The target is a DUF2442 domain-containing protein from Flavobacterium: MLKVTRIVEINQYTLTCEFDSGAVKKLDILPLIENQKHLNGVASLKNKTLFDQVAVGPMGEVFWPNIVNSKSGDVWNYDISPEYVFFHGSDID

The starting binder is a nanobody (VHH): QVQLQESGGGLVQAGGSLRLSCAASGNIFGFRVMGWYRQAPGKEREFVAAIKYQGSTDYADSVKGRFTISRDNAKNTVYLQMNSLKPEDTAVYYCASGWGDYWGQGTQVTVSS

This is the structural model for those sequences.
């Protein structure tokens, strides 16, 4: 199973993530934030205080708590699958 | 390697019902939010419904009360029950993981008057 086990470093909007395999990937989150205009609240992740609250979820996903405003007014997490981080991230050479 | 596959679309008369299914492969279904979106020709893709792993749901105002999203976590499958269909519901319906990091190919729903 592909899982992020640890966020090793946060540099501006770039995450360095370690996987259960031992692989390490670096992913710039800013393009994802900017490409998600239909999601109310995602732009708030440009606030570094909110961005730095990133954590690893129970399925090895990367998530930020309480970012997406639902139509009902509830606030939901924003998350990225471990597969997305692995296959779209860069090796850290 | 990660895929979402929709099924259950088709042609239906106004007032009718359809049930869409989305089977997920890979590790993306898990504890994540799953959702349905739709796109009519010449329009932007719009949110339809989302469901959390624990069952909490959210709906676009235009479908609330008529559509029901559900999930079977053991089968890695999400469903959209569409009742009281209107011609305005005509679109390609897409399954999405999370908030759109992966998308299915889409299934056409056509509602005739």
């Amino acid at each position: 199973m592909l899982k992020v086990t640890r966020i090793v470093e946060i540099n501006q909007y770039t995450l360095t993530c370690e996987f259960d395999s031992g692989a390490v990937k670096k992913l710039d989150i800013l393009p994802l934030i900017e490409n998600q205009k239909h999601l109310n609240g995602v732009a708030s992740l440009k606030n570094k205080t909110l961005f730095d609250q990133v954590a690893v979820g129970p399925m090895g996903e990367v998530f930020w708590p309480n970012i997406v405003n639902s139509k009902s007014g509830d606030v939901w997490n924003y998350d990225i699958s471990p597969e997305y981080v692995f296959f779209h991230g860069s090796d850290i050479d | 390697q990660v895929q979402l596959q929709e099924s259950g679309g088709g042609l239906v008369q106004a007032g009718g019902s359809l049930r869409l299914s989305c089977a997920a492969s890979g590790n993306i279904f898990g504890f994540r939010v799953m959702g349905w979106y739709r796109q009519a020709p010449g329009k932007e893709r719009e949110f339809v419904a989302a469901i959390k792993y624990q069952g909490s749901t959210d709906y676009a105002d235009s479908v609330k009360g008529r559509f029901t999203i559900s999930r079977d976590n053991a089968k890695n499958t999400v469903y959209l029950q569409m009742n009281s269909l209107k011609p305005e519901d005509t679109a390609v319906y897409y399954c999405a993981s999370g908030w759109g990091d992966y998308w299915g190919q889409g299934t056409q729903v056509t509602v005739s008057s």

Residues are numbered sequentially along each chain, without an antibody numbering scheme. All structures and binding effects here are predictions, and none was measured.

The site spans the target's strand residues from Val68 to Ile80, a helix running from Pro82 to His88, and loop residues including Met1, His38, Leu39 and Met59. It offers both aromatic side chains, such as Trp76, Tyr78 and Tyr84, and acids, such as Glu61, Asp74, Asp79 and Glu83. The binder's CDR1 lies near the start of the helix, CDR2 covers target Trp76, and CDR3 reaches from there to the helix. Each step edits the baseline, meaning the best design so far, which is initially the starting binder.

## Step 1: CDR1, CDR2 and CDR3

Ile28Val/Gly30Ser/Lys52Glu/Asp101Phe modifies the binder, and its predicted affinity holds about steady. In CDR3, Asp101 hydrogen bonds to the side chain and backbone of target Ser81. Phe101 gives this up for contact with target Leu32, Gln36, Tyr78, Ile80 and Tyr84, plausibly trading polar bonding for hydrophobic burial. Binder Ser30 meets target Pro82, Val28 drifts out of contact, and Glu52 stays against target Trp76. The baseline is unchanged.

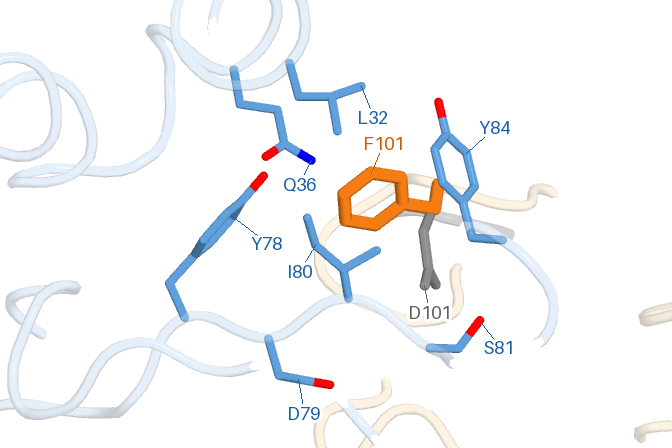
Asp101Phe, with the old side chain in gray, the new one in orange and target residues including Tyr78, Ile80, Ser81 and Tyr84 in blue. Each close-up shows one of several predicted models, with close polar atoms joined by dashes; the text counts only contacts that most of the models share.

## Step 2: Positions 27, 51, 59 and 100

Asn27Leu/Ile51Leu/Tyr59Glu/Gly100Lys is evaluated, and the predicted effect on binding is strongly unfavorable. The variant cannot be placed reliably, so only the old contacts offer clues. Asn27 in CDR1 hydrogen bonds to the backbone of target Leu2, which a leucine side chain cannot do. The other positions only graze the target, though lysine may crowd the space at binder Gly100. The edits are dropped.

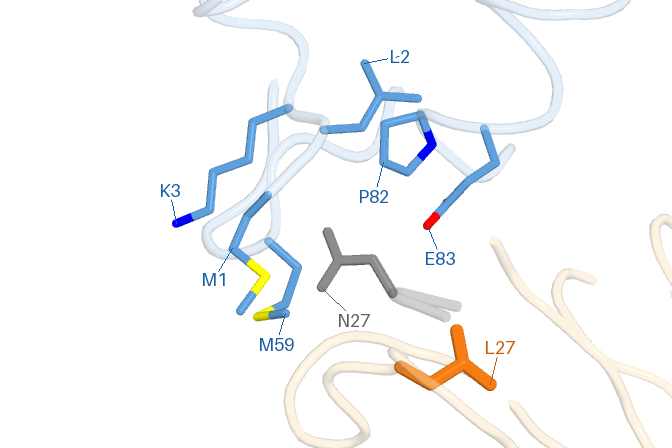
Asn27Leu near target Met1, Leu2 and Glu83, with the variant overlaid on the earlier design's pose.

## Step 3: CDR2 and CDR3

The predicted binding call for Lys52Ile/Ser56Phe/Asp101Gln/Tyr102Ile is a loss. In the baseline, Lys52 and, more loosely, Ser56 border target Trp76. Asp101 bonds to target Ser81, and Tyr102 lies against target Glu83 and Tyr84. Changing both patches may cost too much, but the variant's position is too uncertain to tell. The baseline stays.

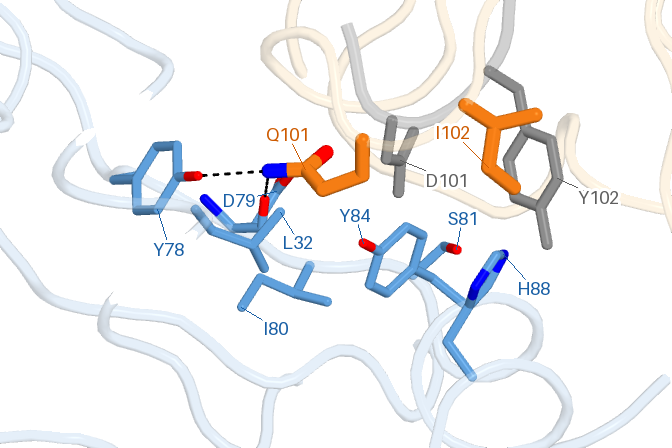
Asp101Gln/Tyr102Ile beside target Ile80, Ser81, Tyr84 and His88.

## Step 4: Positions 57 to 59 and 102

Predicted binding with Thr57Ile/Asp58Thr/Tyr59Asn/Tyr102Arg worsens, and no dependable binding mode emerges. Asp58 in CDR2 hydrogen bonds to the backbone of target Lys71 and Ser72, while its neighbors make only glancing contact. Threonine may not reach those backbone groups, and arginine removes the binder's ring from beside target Tyr84. Nothing is kept.

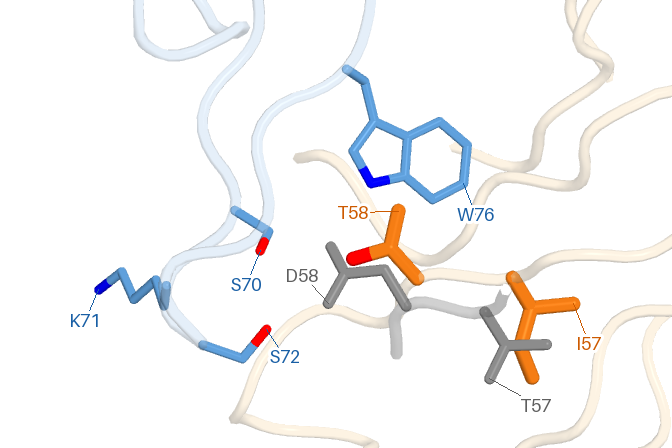
Asp58Thr/Thr57Ile near target Ser70, Lys71, Ser72 and Trp76.

## Step 5: CDR1 and CDR2

For Gly26Tyr/Arg32Asn/Thr57Asn/Asp58Pro, the computed verdict is worsened binding, with no trustworthy placement. Arg32 in CDR1 forms a salt bridge with target Asp79, which neutral asparagine cannot reproduce. Proline has no side-chain group to replace the hydrogen bonds of binder Asp58, and Tyr26 adds bulk near target Glu83. Any of these could contribute, and the baseline remains.

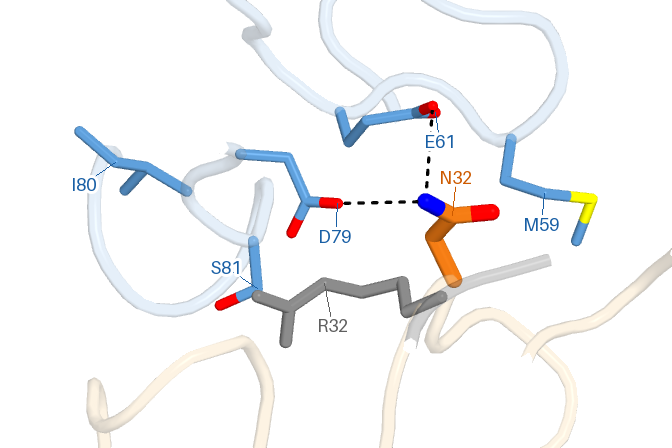
Arg32Asn near target Glu61, Asp79 and Ser81.

## Step 6: Positions 51, 56, 58 and 101

Ile51Leu/Ser56Thr/Asp58Phe/Asp101Asn greatly weakens predicted binding relative to the baseline. The first two edits are conservative and lie at the fringe of target Trp76. The others remove the binder's carboxylates from target Lys71 and Ser72 at one end of the site and Ser81 at the other. These are the likelier causes, although the new contacts are unresolved. The set is discarded.

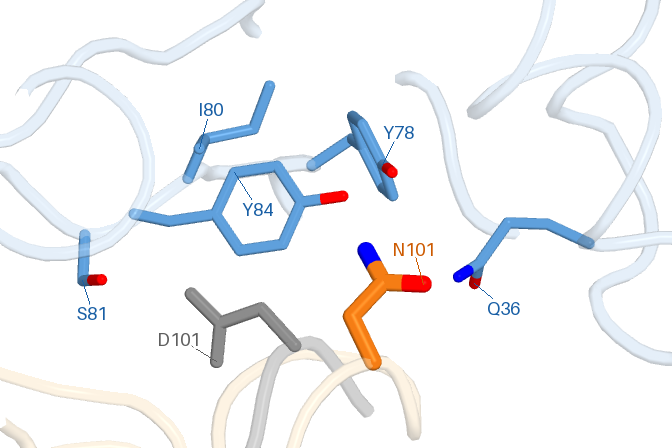
Asp101Asn near target Ile80, Ser81 and Tyr84, with the variant superimposed on the earlier design's pose.

## Step 7: Positions 32, 58, 59 and 102

With Arg32Lys/Asp58Arg/Tyr59Pro/Tyr102Ile, the binder's predicted affinity falls. Lys32 preserves the positive charge near target Asp79, but Arg58 reverses a charge beside target Lys71 and may be repelled. Pro59 constrains the adjoining binder backbone, and Ile102 removes an aromatic contact with the helix. No convincing arrangement emerges to test these ideas, and the baseline stands.

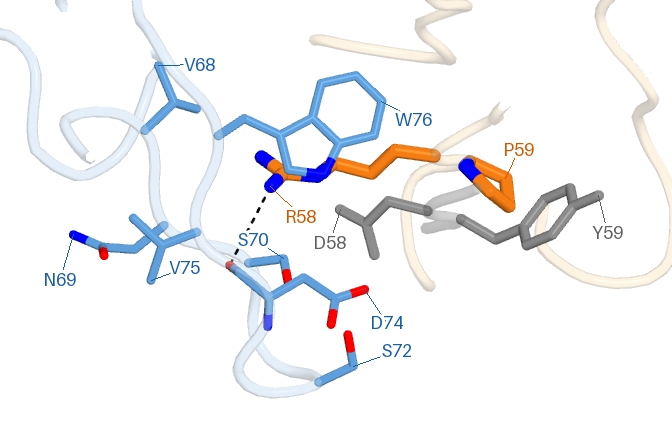
Asp58Arg/Tyr59Pro near target Ser70, Ser72, Asp74 and Trp76.

## Step 8: Positions 27, 57, 101 and 102

Asn27Gly/Thr57Asn/Asp101Gly/Tyr102Phe comes out as strongly unfavorable for predicted binding. The glycines remove side chains that hydrogen bond to target Leu2 and Ser81, and they may also loosen CDR1 and CDR3. Unlike the phenylalanine in step 1, Gly101 offers no hydrophobic surface in exchange. The placement is unreliable, and the edits are set aside.

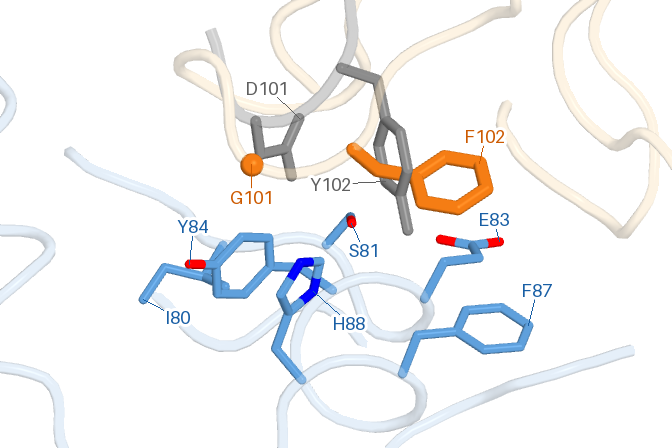
Tyr102Phe/Asp101Gly beside target Ser81, Glu83, Tyr84 and His88.

## Step 9: Positions 26, 28, 30 and 59

The computed call on binding for Gly26Ala/Ile28Phe/Gly30Pro/Tyr59Phe is a loss, without a well-defined complex. All four original residues only brush the target, so their contacts do not explain the result. Replacing two glycines, one with proline, may alter the shape of CDR1. The baseline is retained.

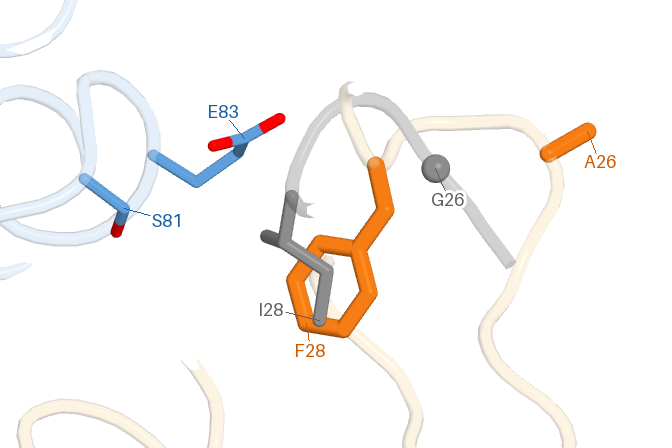
Ile28Phe/Gly26Ala near target Ser81 and Glu83.

## Step 10: Positions 26, 51, 99 and 102

Predicted binding with Gly26Ala/Ile51Met/Trp99Tyr/Tyr102Asp worsens sharply. Trp99 in CDR3 nestles among target Leu39, Val68, Trp76 and Tyr78 and hydrogen bonds to the backbone of target Asn77. Tyrosine probably fills this hydrophobic patch less well, while Asp102 brings an acid toward target Glu83. Both explanations are tentative because the variant has no settled position. It is not kept.

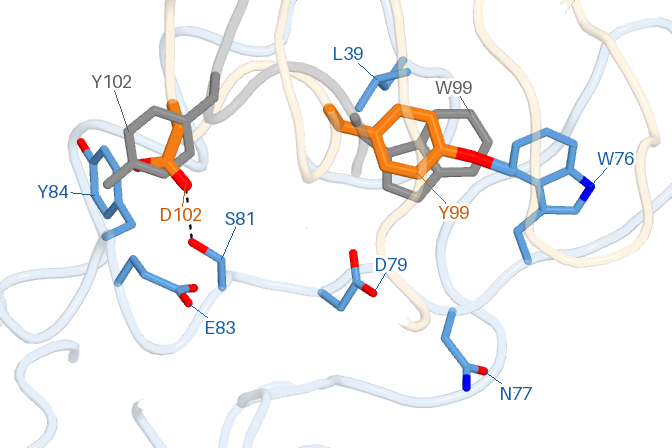
Trp99Tyr/Tyr102Asp near target Leu39, Trp76, Asn77, Glu83 and Tyr84.

## Step 11: Positions 31, 32, 56 and 101

For Phe31Gly/Arg32Val/Ser56Lys/Asp101Glu, the computed verdict is greatly improved binding. Gly31 gives up the ring that rests on target Pro58 and Met59. Val32 loses the salt bridge but fits against target Asp79, Ile80 and Ser81, and binder Val33 gains a backbone hydrogen bond to target Asp79. The smaller side chains may let CDR1 settle closer.

In CDR2, Lys56 forms a salt bridge with target Asp74 and lies along Trp76. Glu101 preserves the hydrogen bonding to target Ser81, although binder Tyr102 loses its bond to the backbone of target Tyr84. No edit can take sole credit, and all four enter the new baseline.

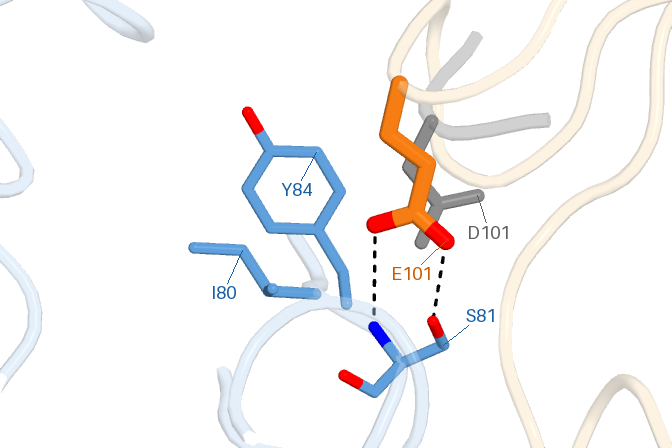
Asp101Glu beside target Ile80, Ser81 and Tyr84.

## Step 12: Positions 28, 30, 52 and 54

Ile28Thr/Gly30Arg/Lys52Ser/Gln54Glu greatly improves predicted binding relative to the baseline. Thr28 makes firmer contact with target Glu83, and Arg30 extends across target Met1 and Met59 where glycine offered little. Ser52 keeps the contact with target Trp76, and position 54 remains clear of the target.

Nearby, binder Phe29 gains a backbone hydrogen bond to target Glu83, and framework Tyr37 bonds to target His38. Binder Lys56 loses its salt bridge, so that pairing appears dispensable here. Better seating of CDR1 is a plausible explanation for the gain, and the whole set is carried forward.

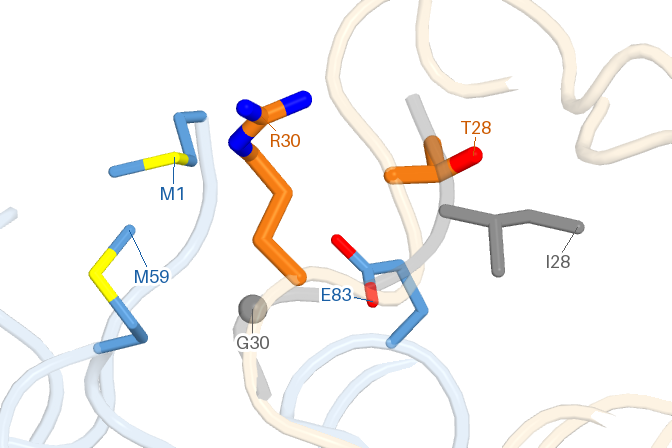
Gly30Arg/Ile28Thr beside target Met1, Met59 and Glu83.

## Step 13: Positions 30, 50, 101 and 102

With Arg30Tyr/Ala50Ser/Glu101Ser/Tyr102Phe, the binder's predicted affinity falls steeply. Tyr30 and Ser50 keep their predecessors' target partners. Ser101 still touches target Tyr84 but loses Ile80 and the hydrogen bonds to Ser81. Phe102 lacks the hydroxyl that, in this baseline, bonds to target His88. Binder Phe29 also lets go of target Ser81 and Glu83. A weaker hold around the helix probably explains the drop, and the baseline stays.

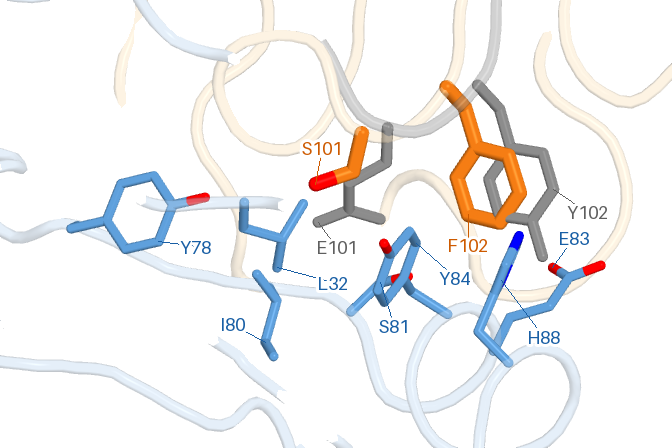
Tyr102Phe/Glu101Ser beside target Ile80, Ser81, Tyr84 and His88.

## Step 14: Positions 31, 32, 52 and 101

Gly31Leu/Val32Tyr/Ser52Glu/Glu101Phe is evaluated, and the predicted effect on binding is highly unfavorable, with no reliable placement. Leu31 and Tyr32 add bulk near target Glu61 and Asp79, and Phe101 cannot hydrogen bond to target Ser81 through its side chain. Glu52 and Phe101 both appeared in the neutral step 1, which casts suspicion on CDR1 crowding, though the background differs. The edits are dropped.

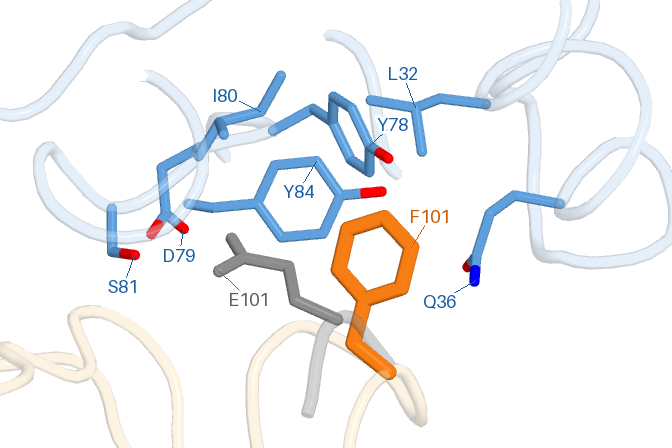
Glu101Phe near target Tyr78, Ile80, Ser81 and Tyr84.

## Step 15: Positions 30 to 32 and 56

The predicted binding call for Arg30Ser/Gly31Phe/Val32Arg/Lys56Ser is a large loss. Three of these edits restore starting residues. Phe31 returns to target Met59 and Arg32 regains its salt bridge with target Asp79, yet this does not rescue the set. Ser30 loses the contact with target Met1 and Met59. Ser56 retains target Trp76 but loses the lysine's contact with Asp74 and its hydrogen bond to the Val75 backbone. Overall loop fit seems to outweigh one charge pair, and the baseline remains.

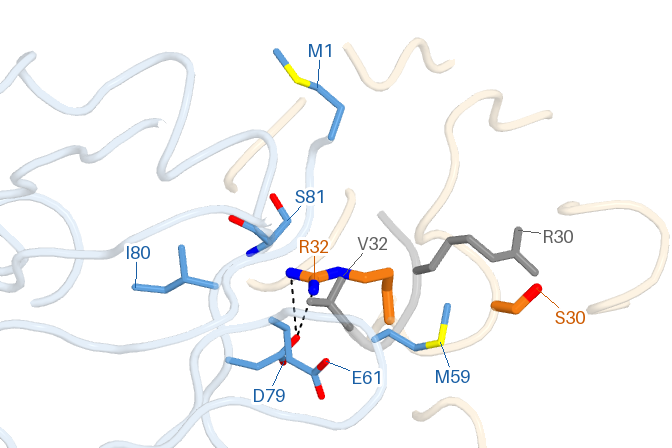
Val32Arg/Arg30Ser near target Met1, Met59, Glu61 and Asp79.

## Step 16: Positions 28, 29, 32 and 56

Predicted binding with Thr28Ile/Phe29Leu/Val32Met/Lys56Pro worsens. Ile28 still meets target Glu83, and Leu29 keeps the backbone bond there, but the ring's contact with target Ser81 and Glu83 is gone. Met32 trades target Glu61 for Ile80, while Pro56 gives up target Asp74 and Val75 and only skims Trp76. Binder Val33 and Tyr37 lose their hydrogen bonds to target Asp79 and His38, suggesting a looser fit. The edits are not kept.

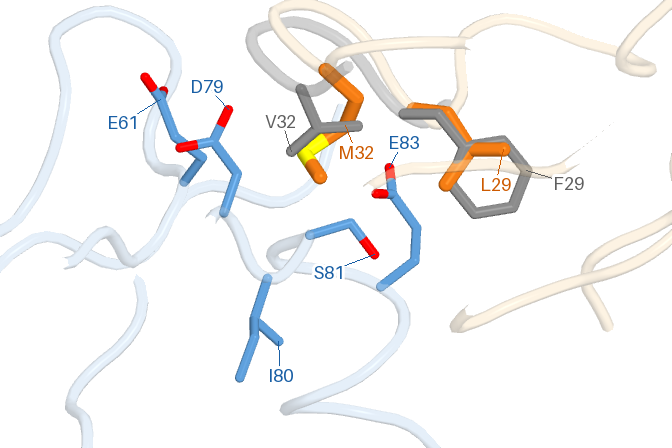
Val32Met/Phe29Leu near target Glu61, Asp79, Ser81 and Glu83.

## The design and its interface

The best design is the one from step 12, which also carries the edits of step 11. It has a confidently modelled interface and is predicted to bind far better than the start.

Its sequence is: QVQLQESGGGLVQAGGSLRLSCAASGNTFRGVVMGWYRQAPGKEREFVAAISYEGKTDYADSVKGRFTISRDNAKNTVYLQMNSLKPEDTAVYYCASGWGEYWGQGTQVTVSS

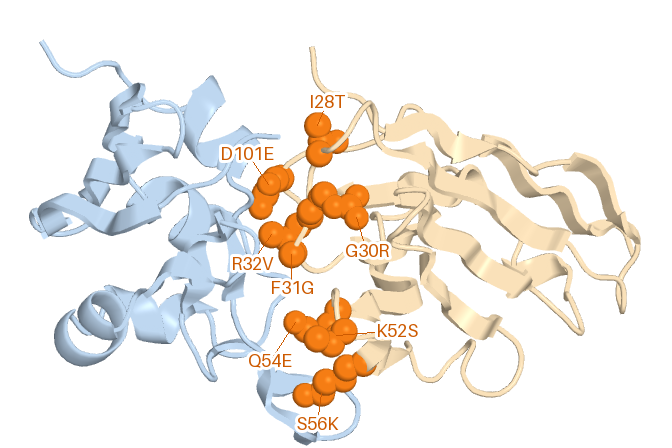
The whole final complex, with the target in pale blue, the binder in pale orange and side chains that differ from the start as orange spheres.

Since edits always came in groups, the preferences at single positions are inferences. Around target Trp76, the predictions favor binder Trp99 in the hydrophobic patch, Asp58 bonded to the backbone of target Lys71 and Ser72, and a long lysine at 56 reaching target Asp74 and Val75. Along the helix, they favor Glu101 bonded to target Ser81 and Tyr102 against target Tyr84 and His88. In CDR1, they favor Thr28 and Phe29 at target Glu83, Arg30 across target Met1 and Met59, and compact Gly31 and Val32, which appear to let the binder's backbone reach target Asp79.

The predictions argue against bulk at binder positions 31 and 32, shrinking 56, 99 or 101, and replacing Asn27, Asp58 or Tyr102. Despite its acidic surface, this target appears to reward close fit and hydrogen bonding more than salt bridges.